Student: How does a nanobody grip a mostly helical surface where oily and aromatic side chains lie among charged ones? The target is an AraC family transcriptional regulator from Paenibacillus, possibly just one domain.

Target: MALRRFKEKLDTGFAAEFRITELAEQTGFSAVYLRRTFAARYGCSPKEYLDQLRNEHAVRRLRFTDDSITDIARACGYSDVYQFSKAFKKRNGFSPTEYRRMHGG

Starting nanobody: QVQLQESGGGLVQAGGSLRLSCAASGRTDNIETTGWFRQAPGTEREFVAAIKLIGGKPYYADSVKGRFTISIDKAKNTVYLQMNSLKPEDTAVYYCAAVVKTKNNYLKGYWGQGTQVTVSS

Structure prediction before any mutation:
């Protein structure tokens, strides 16, 4: 129950600027316990799961909207567009702008 | 993994034509889109053209529309860039790029090594 509630908070709040440790504390369990049990059930760390959700959202917005890179970064929970672009390029092999152009945007 | 190899670059006079090729090898069955970027010295790499493998829809930068045509030979896993009415401003290293659909990671980008195109006045 606590693990599923924690995952639900990631699923619905991935765009919020928050600390995973603070979110974990709301469940009443230690961060170490949650990280271990989350990985056992879902196959990746909470941070990797959050990064996946943010990346999926970024890709969708880049493909289907004309939103600025700055607005997309904010919508994905990044306060610094440079950090967003670096993370996106590291994960996807393209900058957000390059990716958008490859998909007709 | 996908490897991209460009060819067809060279020296050409203004008004002339060149055809670039981008041959893909490796795990090519998951390539979604292949395209071209270019970079002149002292500039940022810029988009030129791309084509989706399914449906064959091409996309072009405004600066090359009407002069460049992108096409695909699926049997050879090769994308072509026909460059007509070349201008000195088209001088750059041209890079092939591909977007590959991957399991659980969705999409990943790959780059070729680049081929030089030089347009003399």
């Amino acid at each position: 129950m606590a693990l599923r509630r924690f995952k639900e908070k990631l699923d619905t709040g991935f765009a919020a600027e928050f600390r995973i440790t603070e979110l974990a504390e709301q469940t009443g369990f230690s961060a170490v316990y949650l990280r271990r049990t989350f990985a056992a059930r879902y196959g990746c760390s909470p941070k990797e799961y959050l990064d996946q959700l943010r990346n999926e959202h970024a890709v969708r917005r880049l493909r289907f909207t004309d939103d600025s890179i700055t607005d997309i970064a904010r919508a994905c929970g990044y306060s610094d567009v440079y950090q967003f672009s670096k993370a996106f390029k590291k994960r996807n092999g393209f900058s957000p702008t390059e990716y958008r152009r490859m998909h007709g945007g | 993994q996908v490897q991209l190899q460009e060819s067809g670059g060279g020296l050409v006079q203004a008004g002339g034509s060149l055809r670039l090729s981008c041959a893909a090898s490796g795990r090519t069955d998951n390539i979604e889109t292949t395209g071209w970027f270019r970079q002149a010295p002292g500039t940022e790499r810029e988009f030129v053209a791309a084509i989706k493998l399914i449906g064959g829809k091409p996309y072009y930068a405004d600066s090359v529309k009407g002069r460049f045509t992108i096409s695909i030979d699926k049997a050879k896993n090769t994308v072509y860039l026909q460059m007509n009415s070349l201008k000195p401003e088209d001088t750059a290293v041209y890079y092939c790029a591909a977007v590959v659909k991957t399991k659980n990671n969705y999409l990943k980008g790959y780059w070729g090594q680049g081929t030089q195109v030089t347009v003399s006045s």

Tutor: It must cover the oily parts while accommodating the charges. Initially, binder F37, A97, V99 and W111 lie against a patch comprising target F94 and M102, and binder R45 pairs with target E98. Numbering is sequential along each chain, not an antibody scheme. All structures and binding verdicts here come from computation, not experiment.

Student: What does T34F/K52H do to the binder?

Tutor: Predicted binding is essentially unchanged, so the parent sequence stays. Position 34 only grazes target M102 either way. In CDR2, histidine trades a like-charge approach to target R63 for contact with target H103, without net benefit.

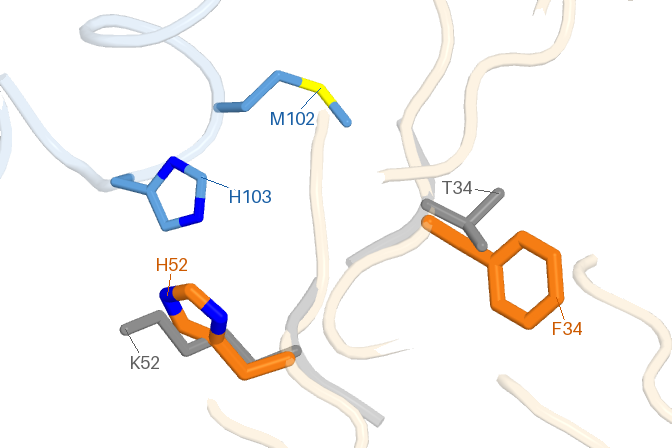
T34F/K52H beside target M102 and H103, with old side chains gray, new ones orange and target residues blue. Here and below, any dashes link polar atoms that lie close in one sampled model; the text counts only contacts that most of the models share.

Student: And T33Y/A50I?

Tutor: The modelled interaction gets much weaker, with no reliable pose. Both original side chains are small and near target M102, so larger ones may crowd it.

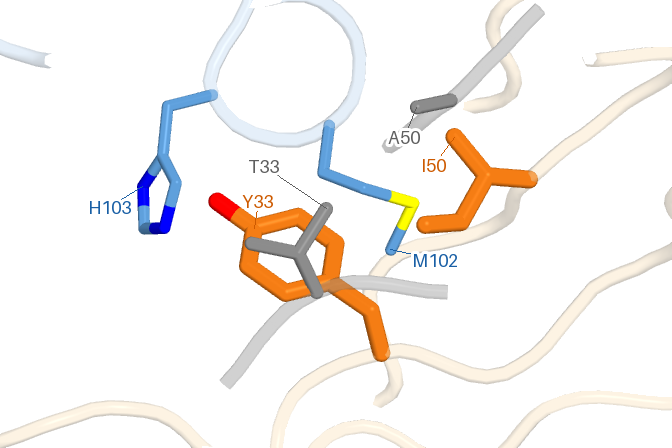
T33Y/A50I near target M102 and H103.

Student: What about K52S/G109S?

Tutor: The calculation has no real preference, and the parent sequence stands. Binder S52 loses steady contact, while S109 in CDR3 hydrogen-bonds to the backbone of target N92, as glycine does, and adds contact with target F94.

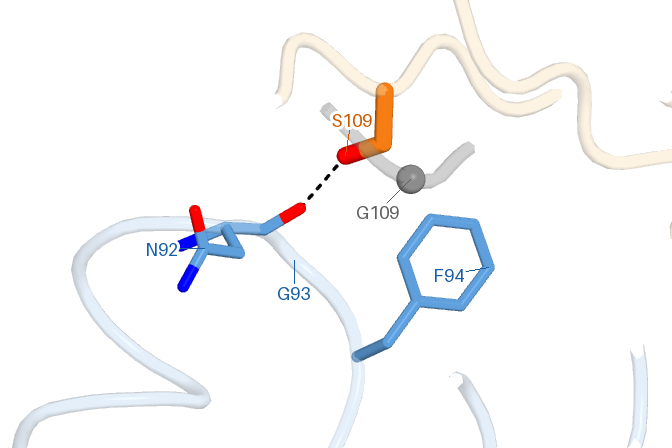
G109S beside target N92, G93 and F94.

Student: How does T33L/A50Y/Y59N/A98W fare?

Tutor: It underperforms badly in silico and has no dependable pose. Three side chains near target M102 grow, and the ring resting on target H103 and G104 disappears. Either change could be responsible.

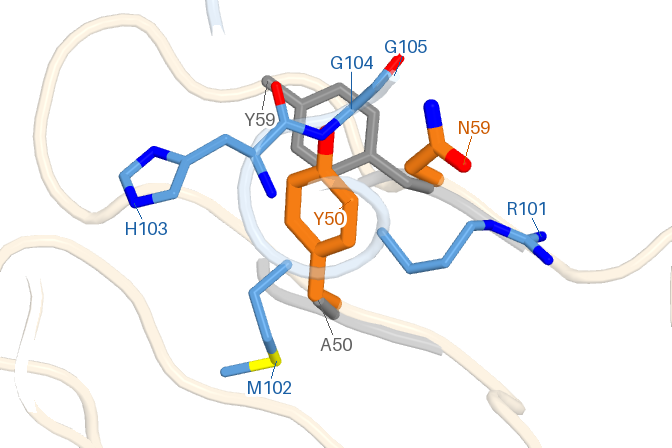
Y59N and A50Y, overlaid on the earlier pose, with target R101 through G105.

Student: And N105F/K108Q in CDR3?

Tutor: This design is predicted to bind better and becomes the parent sequence. Binder N105 has no steady partner, whereas phenylalanine lies against target R60 and F64, and binder L107 now reaches target V59. Position 108 remains peripheral. Covering more nonpolar surface probably helps, though neither edit is tested alone.

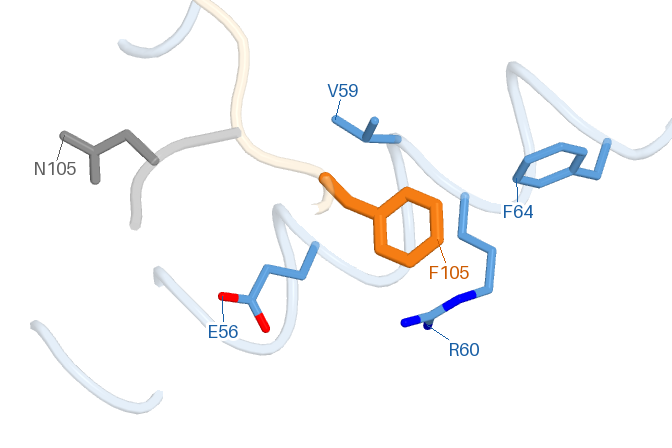
N105F near target E56, V59, R60 and F64, with the old binder overlaid on the new pose.

Student: What happens with E32D/Q108R?

Tutor: Predicted binding is reduced, so we discard it. In CDR1, E32 forms a salt bridge with target R63 and a hydrogen bond with target H103; the shorter aspartate makes neither. R108 only brushes target R91 and N92, but puts positive charge near another arginine. Either edit might contribute.

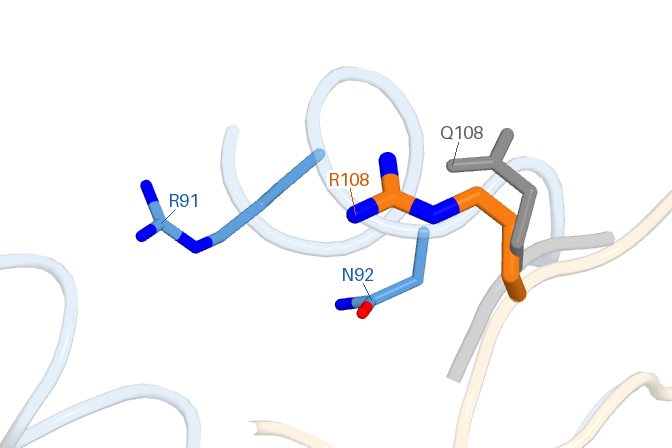
Q108R beside target R91 and N92.

Student: What about Y106S/L107I?

Tutor: The modelled interaction gets stronger, and both edits carry forward. Serine just reaches target E56, replacing a tyrosine without steady contacts. Isoleucine keeps leucine's partners, target V59, N92 and Y99. Such similar contacts leave the gain unexplained.

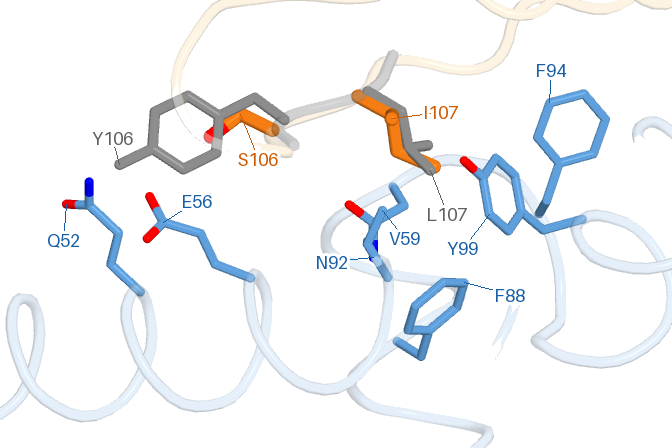
Y106S/L107I among target Q52, E56, V59, F88, N92, F94 and Y99.

Student: And N104L/F105L?

Tutor: Predicted binding stays about level, and the edits are not kept. Binder L104 finds no steady partner. L105 retains target E56 and R60 but loses V59 and F64, so the ring appears replaceable here.

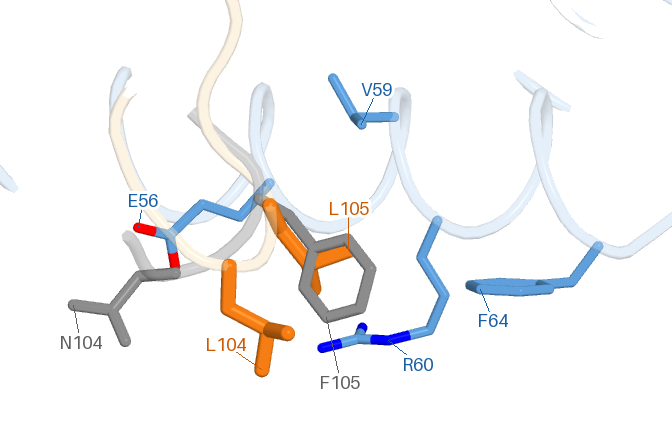
N104L/F105L near target E56, V59, R60 and F64.

Student: How about T34M/Y59L/N104K/I107S?

Tutor: The calculation disfavors it. Binder L59 keeps target G104 but loses H103. S107 exchanges nonpolar contact with target V59, N92 and Y99 for a hydrogen bond to Y99, plausibly a poor trade. Binder positions 34 and 104 contribute little contact before or after.

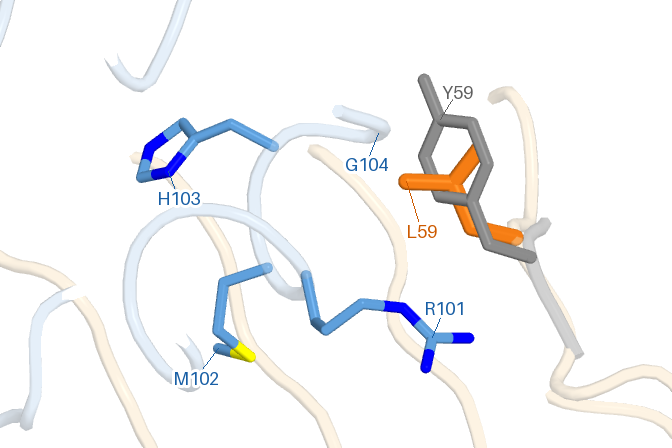
Y59L beside target R101 through G104.

Student: What does Y59W/N104R do?

Tutor: It roughly ties the parent sequence in silico, so nothing is adopted. Tryptophan adds contact with target M102 and a hydrogen bond to the backbone of target R101, but binder F47 and A50 lose M102, perhaps cancelling the gain. Arginine, like asparagine, merely skims target E56.

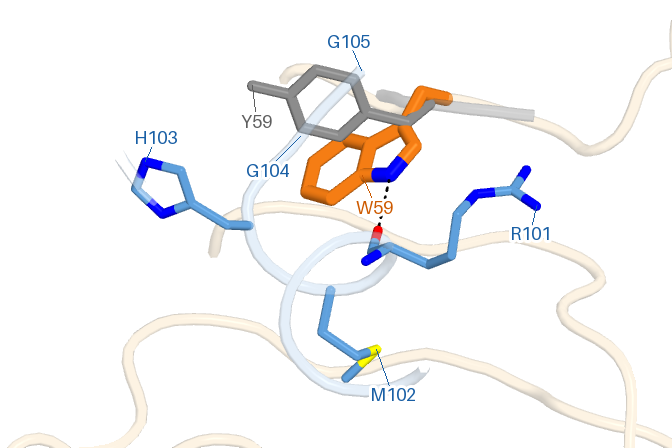
Y59W beside target R101 through G105.

Student: And G35D/Y59V/A97L/V99I?

Tutor: It is predicted to bind far worse, with no trustworthy pose. Binder A97 and V99 already sit against target F94, so enlarging them may overfill the space. Aspartate also brings charge near oily target M102, and position 59 loses its ring. The causes cannot be separated.

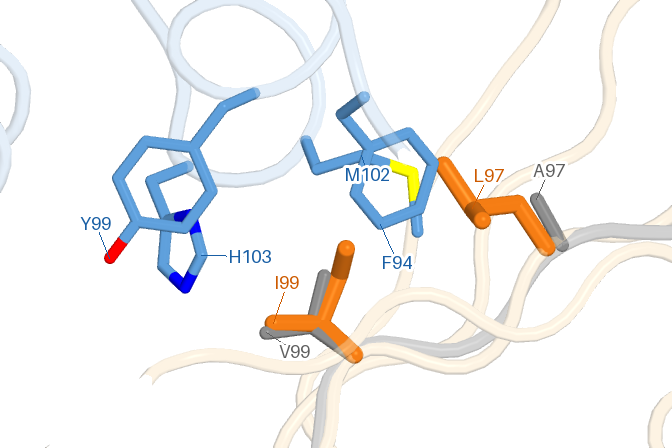
A97L and V99I, overlaid on the earlier pose, with target F94, Y99, M102 and H103.

Student: What about K52R/F105I/I107P/G109E?

Tutor: Predicted binding falls sharply, and the pose is uncertain. Arginine keeps positive charge near target R63, while three CDR3 contact residues change together. Proline could distort that loop, and glutamate could disturb binder G109's backbone bond to target N92.

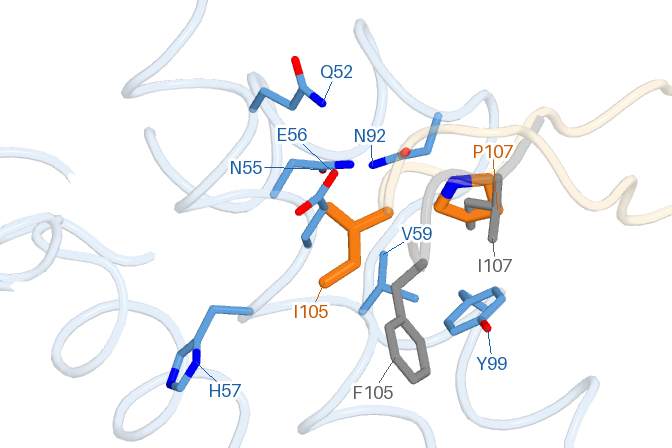
F105I and I107P, overlaid on the earlier pose, with target Q52, N55, E56, H57, V59, N92 and Y99.

Student: How does E32W/A98Y/N104Y/G109H do?

Tutor: It is strongly disfavored by the calculation, and no convincing pose emerges. The salt bridge to target R63 becomes impossible, and rings replace the tiny binder A98 and G109 near target F94 and N92. Crowding is a reasonable guess.

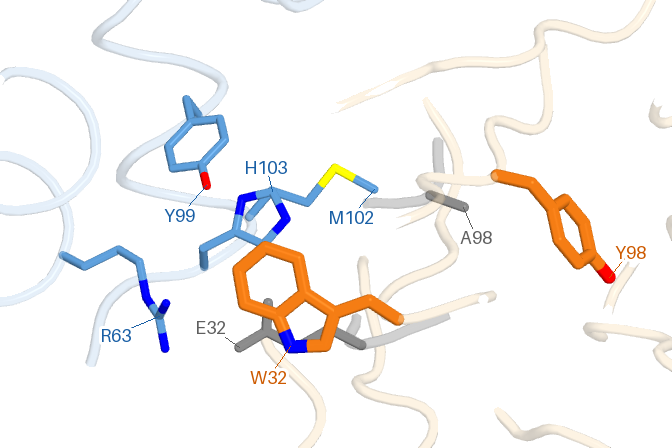
E32W and A98Y near target R63, Y99, M102 and H103.

Student: And F105I/Q108F?

Tutor: The modelled interaction weakens greatly, leaving no credible pose. Isoleucine branches near the backbone and may fit poorly where phenylalanine covers target E56, V59, R60 and F64, even though leucine is tolerated. But the new ring at position 108, near target R91 and N92, could also be responsible.

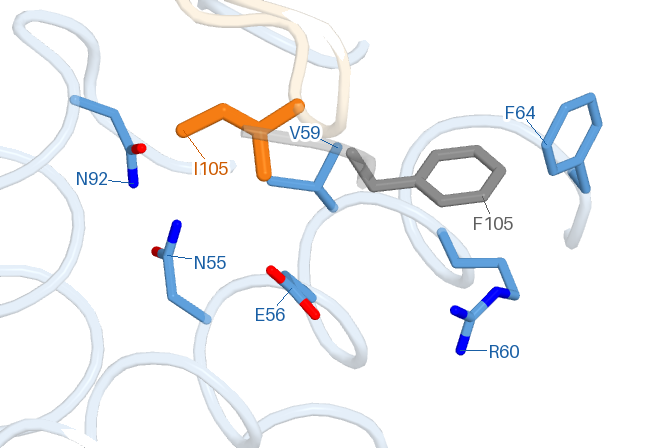
F105I, overlaid on the earlier pose, with target N55, E56, V59, R60, F64 and N92.

Student: What happens with E32D/T33S/K101L/N104E?

Tutor: It outperforms the parent sequence in silico and replaces it. Binder S33 hydrogen-bonds to the backbone of target M102, where threonine simply rests against that residue. Binder E104, replacing a peripheral asparagine, uses its backbone to hydrogen-bond to target R63, which the previously uninvolved position 101 now grazes. Binder K52 gains a hydrogen bond to target H103. Aspartate again gives up the salt bridge, so that pairing is dispensable here. Less positive charge near R63 may help, but no edit is isolated.

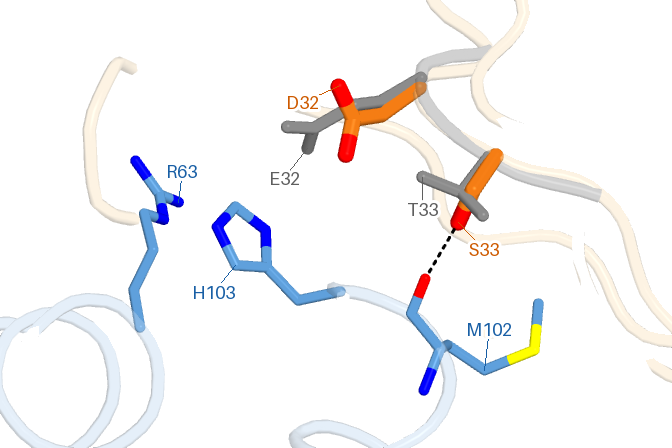
E32D and T33S beside target R63, M102 and H103.

Student: And D32T/V99T?

Tutor: Predicted binding is greatly reduced. Both threonines hydrogen-bond to target H103, while binder K52 loses its bond there and binder F105 loses target R63. T99 retains valine's contacts with target F94, Y99 and M102, so burying a hydroxyl among them may be costly.

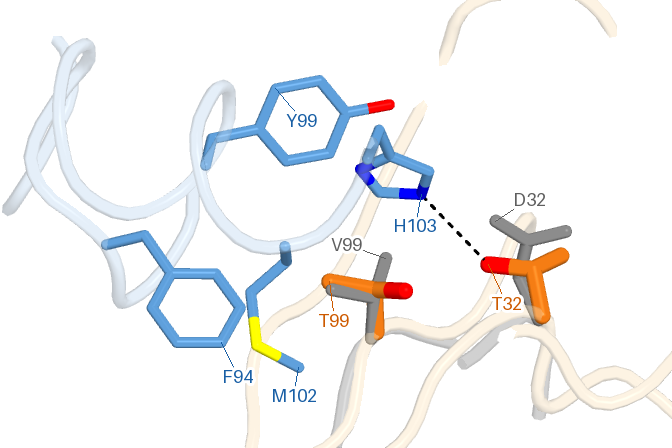
D32T/V99T near target F94, Y99, M102 and H103.

Student: What about Y59R/E104S?

Tutor: This design underperforms in silico. Arginine keeps tyrosine's contact with target G104 and adds a hydrogen bond to the backbone of target M102, but binder position 104 loses its backbone bond to target R63. Both edits make the binder more positive beside an arginine-rich surface, which may hurt.

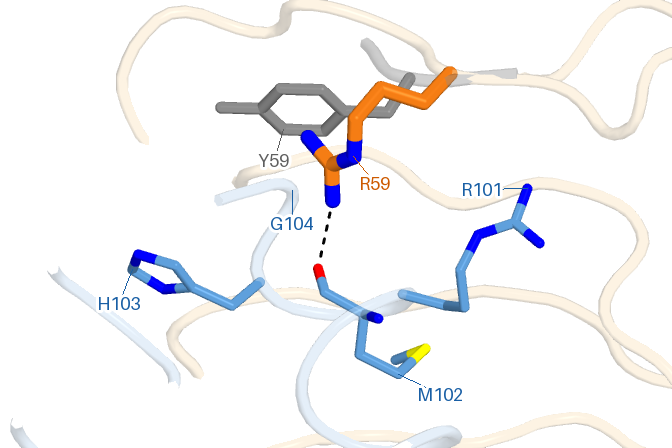
Y59R beside target R101 through G104.

Student: And S33A/P58T/F105Y/S106R?

Tutor: Predicted binding is about the same, so the parent sequence remains. Binder R106 turns a hydrogen bond with target E56 into a salt bridge and reaches target Q52. Meanwhile A33 loses the bond to target M102, and binder positions 104 and 105 lose target R63, though Y105 keeps the ring's other partners. Position 58 stays uninvolved. Gains and losses may balance.

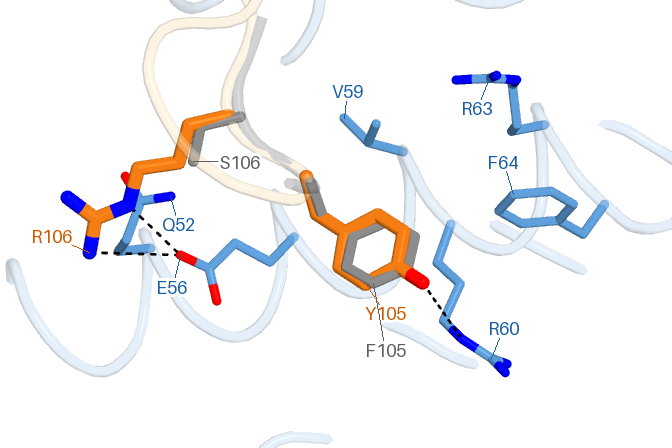
F105Y and S106R among target Q52, E56, V59, R60, R63 and F64.

Student: Which design is best overall?

Tutor: The one combining N105F/K108Q, Y106S/L107I and E32D/T33S/K101L/N104E. It has a confidently modelled interface and is predicted to bind far better than the start.

Final nanobody: QVQLQESGGGLVQAGGSLRLSCAASGRTDNIDSTGWFRQAPGTEREFVAAIKLIGGKPYYADSVKGRFTISIDKAKNTVYLQMNSLKPEDTAVYYCAAVVLTKEFSIQGYWGQGTQVTVSS

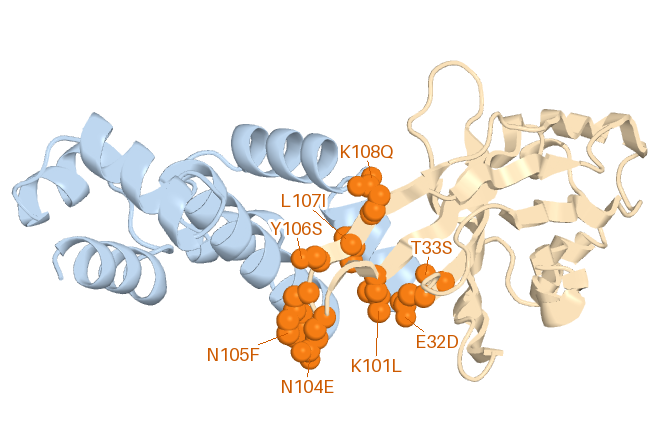
The final complex, with the target pale blue, the binder pale orange and side chains that differ from the start as orange spheres.

Student: So what does this target want?

Tutor: The predictions favor nonpolar cover of target F94, Y99 and M102, using compact binder A50, A97 and V99 alongside aromatic F37 and W111. They also favor a ring at binder 105 against target V59, R60 and F64, although leucine is tolerated, and an aliphatic residue at binder 107.

Polar contacts surround this core: binder R45 with target E98, binder S33 and K52 with target M102 and H103, binder S106 with target E56, and the backbones of binder E104 and G109 with target R63 and N92.

The calculations disfavor designs with bulky replacements at binder 33, 50, 97, 98 or 109, polar ones at 99 or 107, or isoleucine at 105. Those edits all come in combinations, so each warning is tentative. Above all, avoid trading a snug nonpolar fit for an extra hydrogen bond.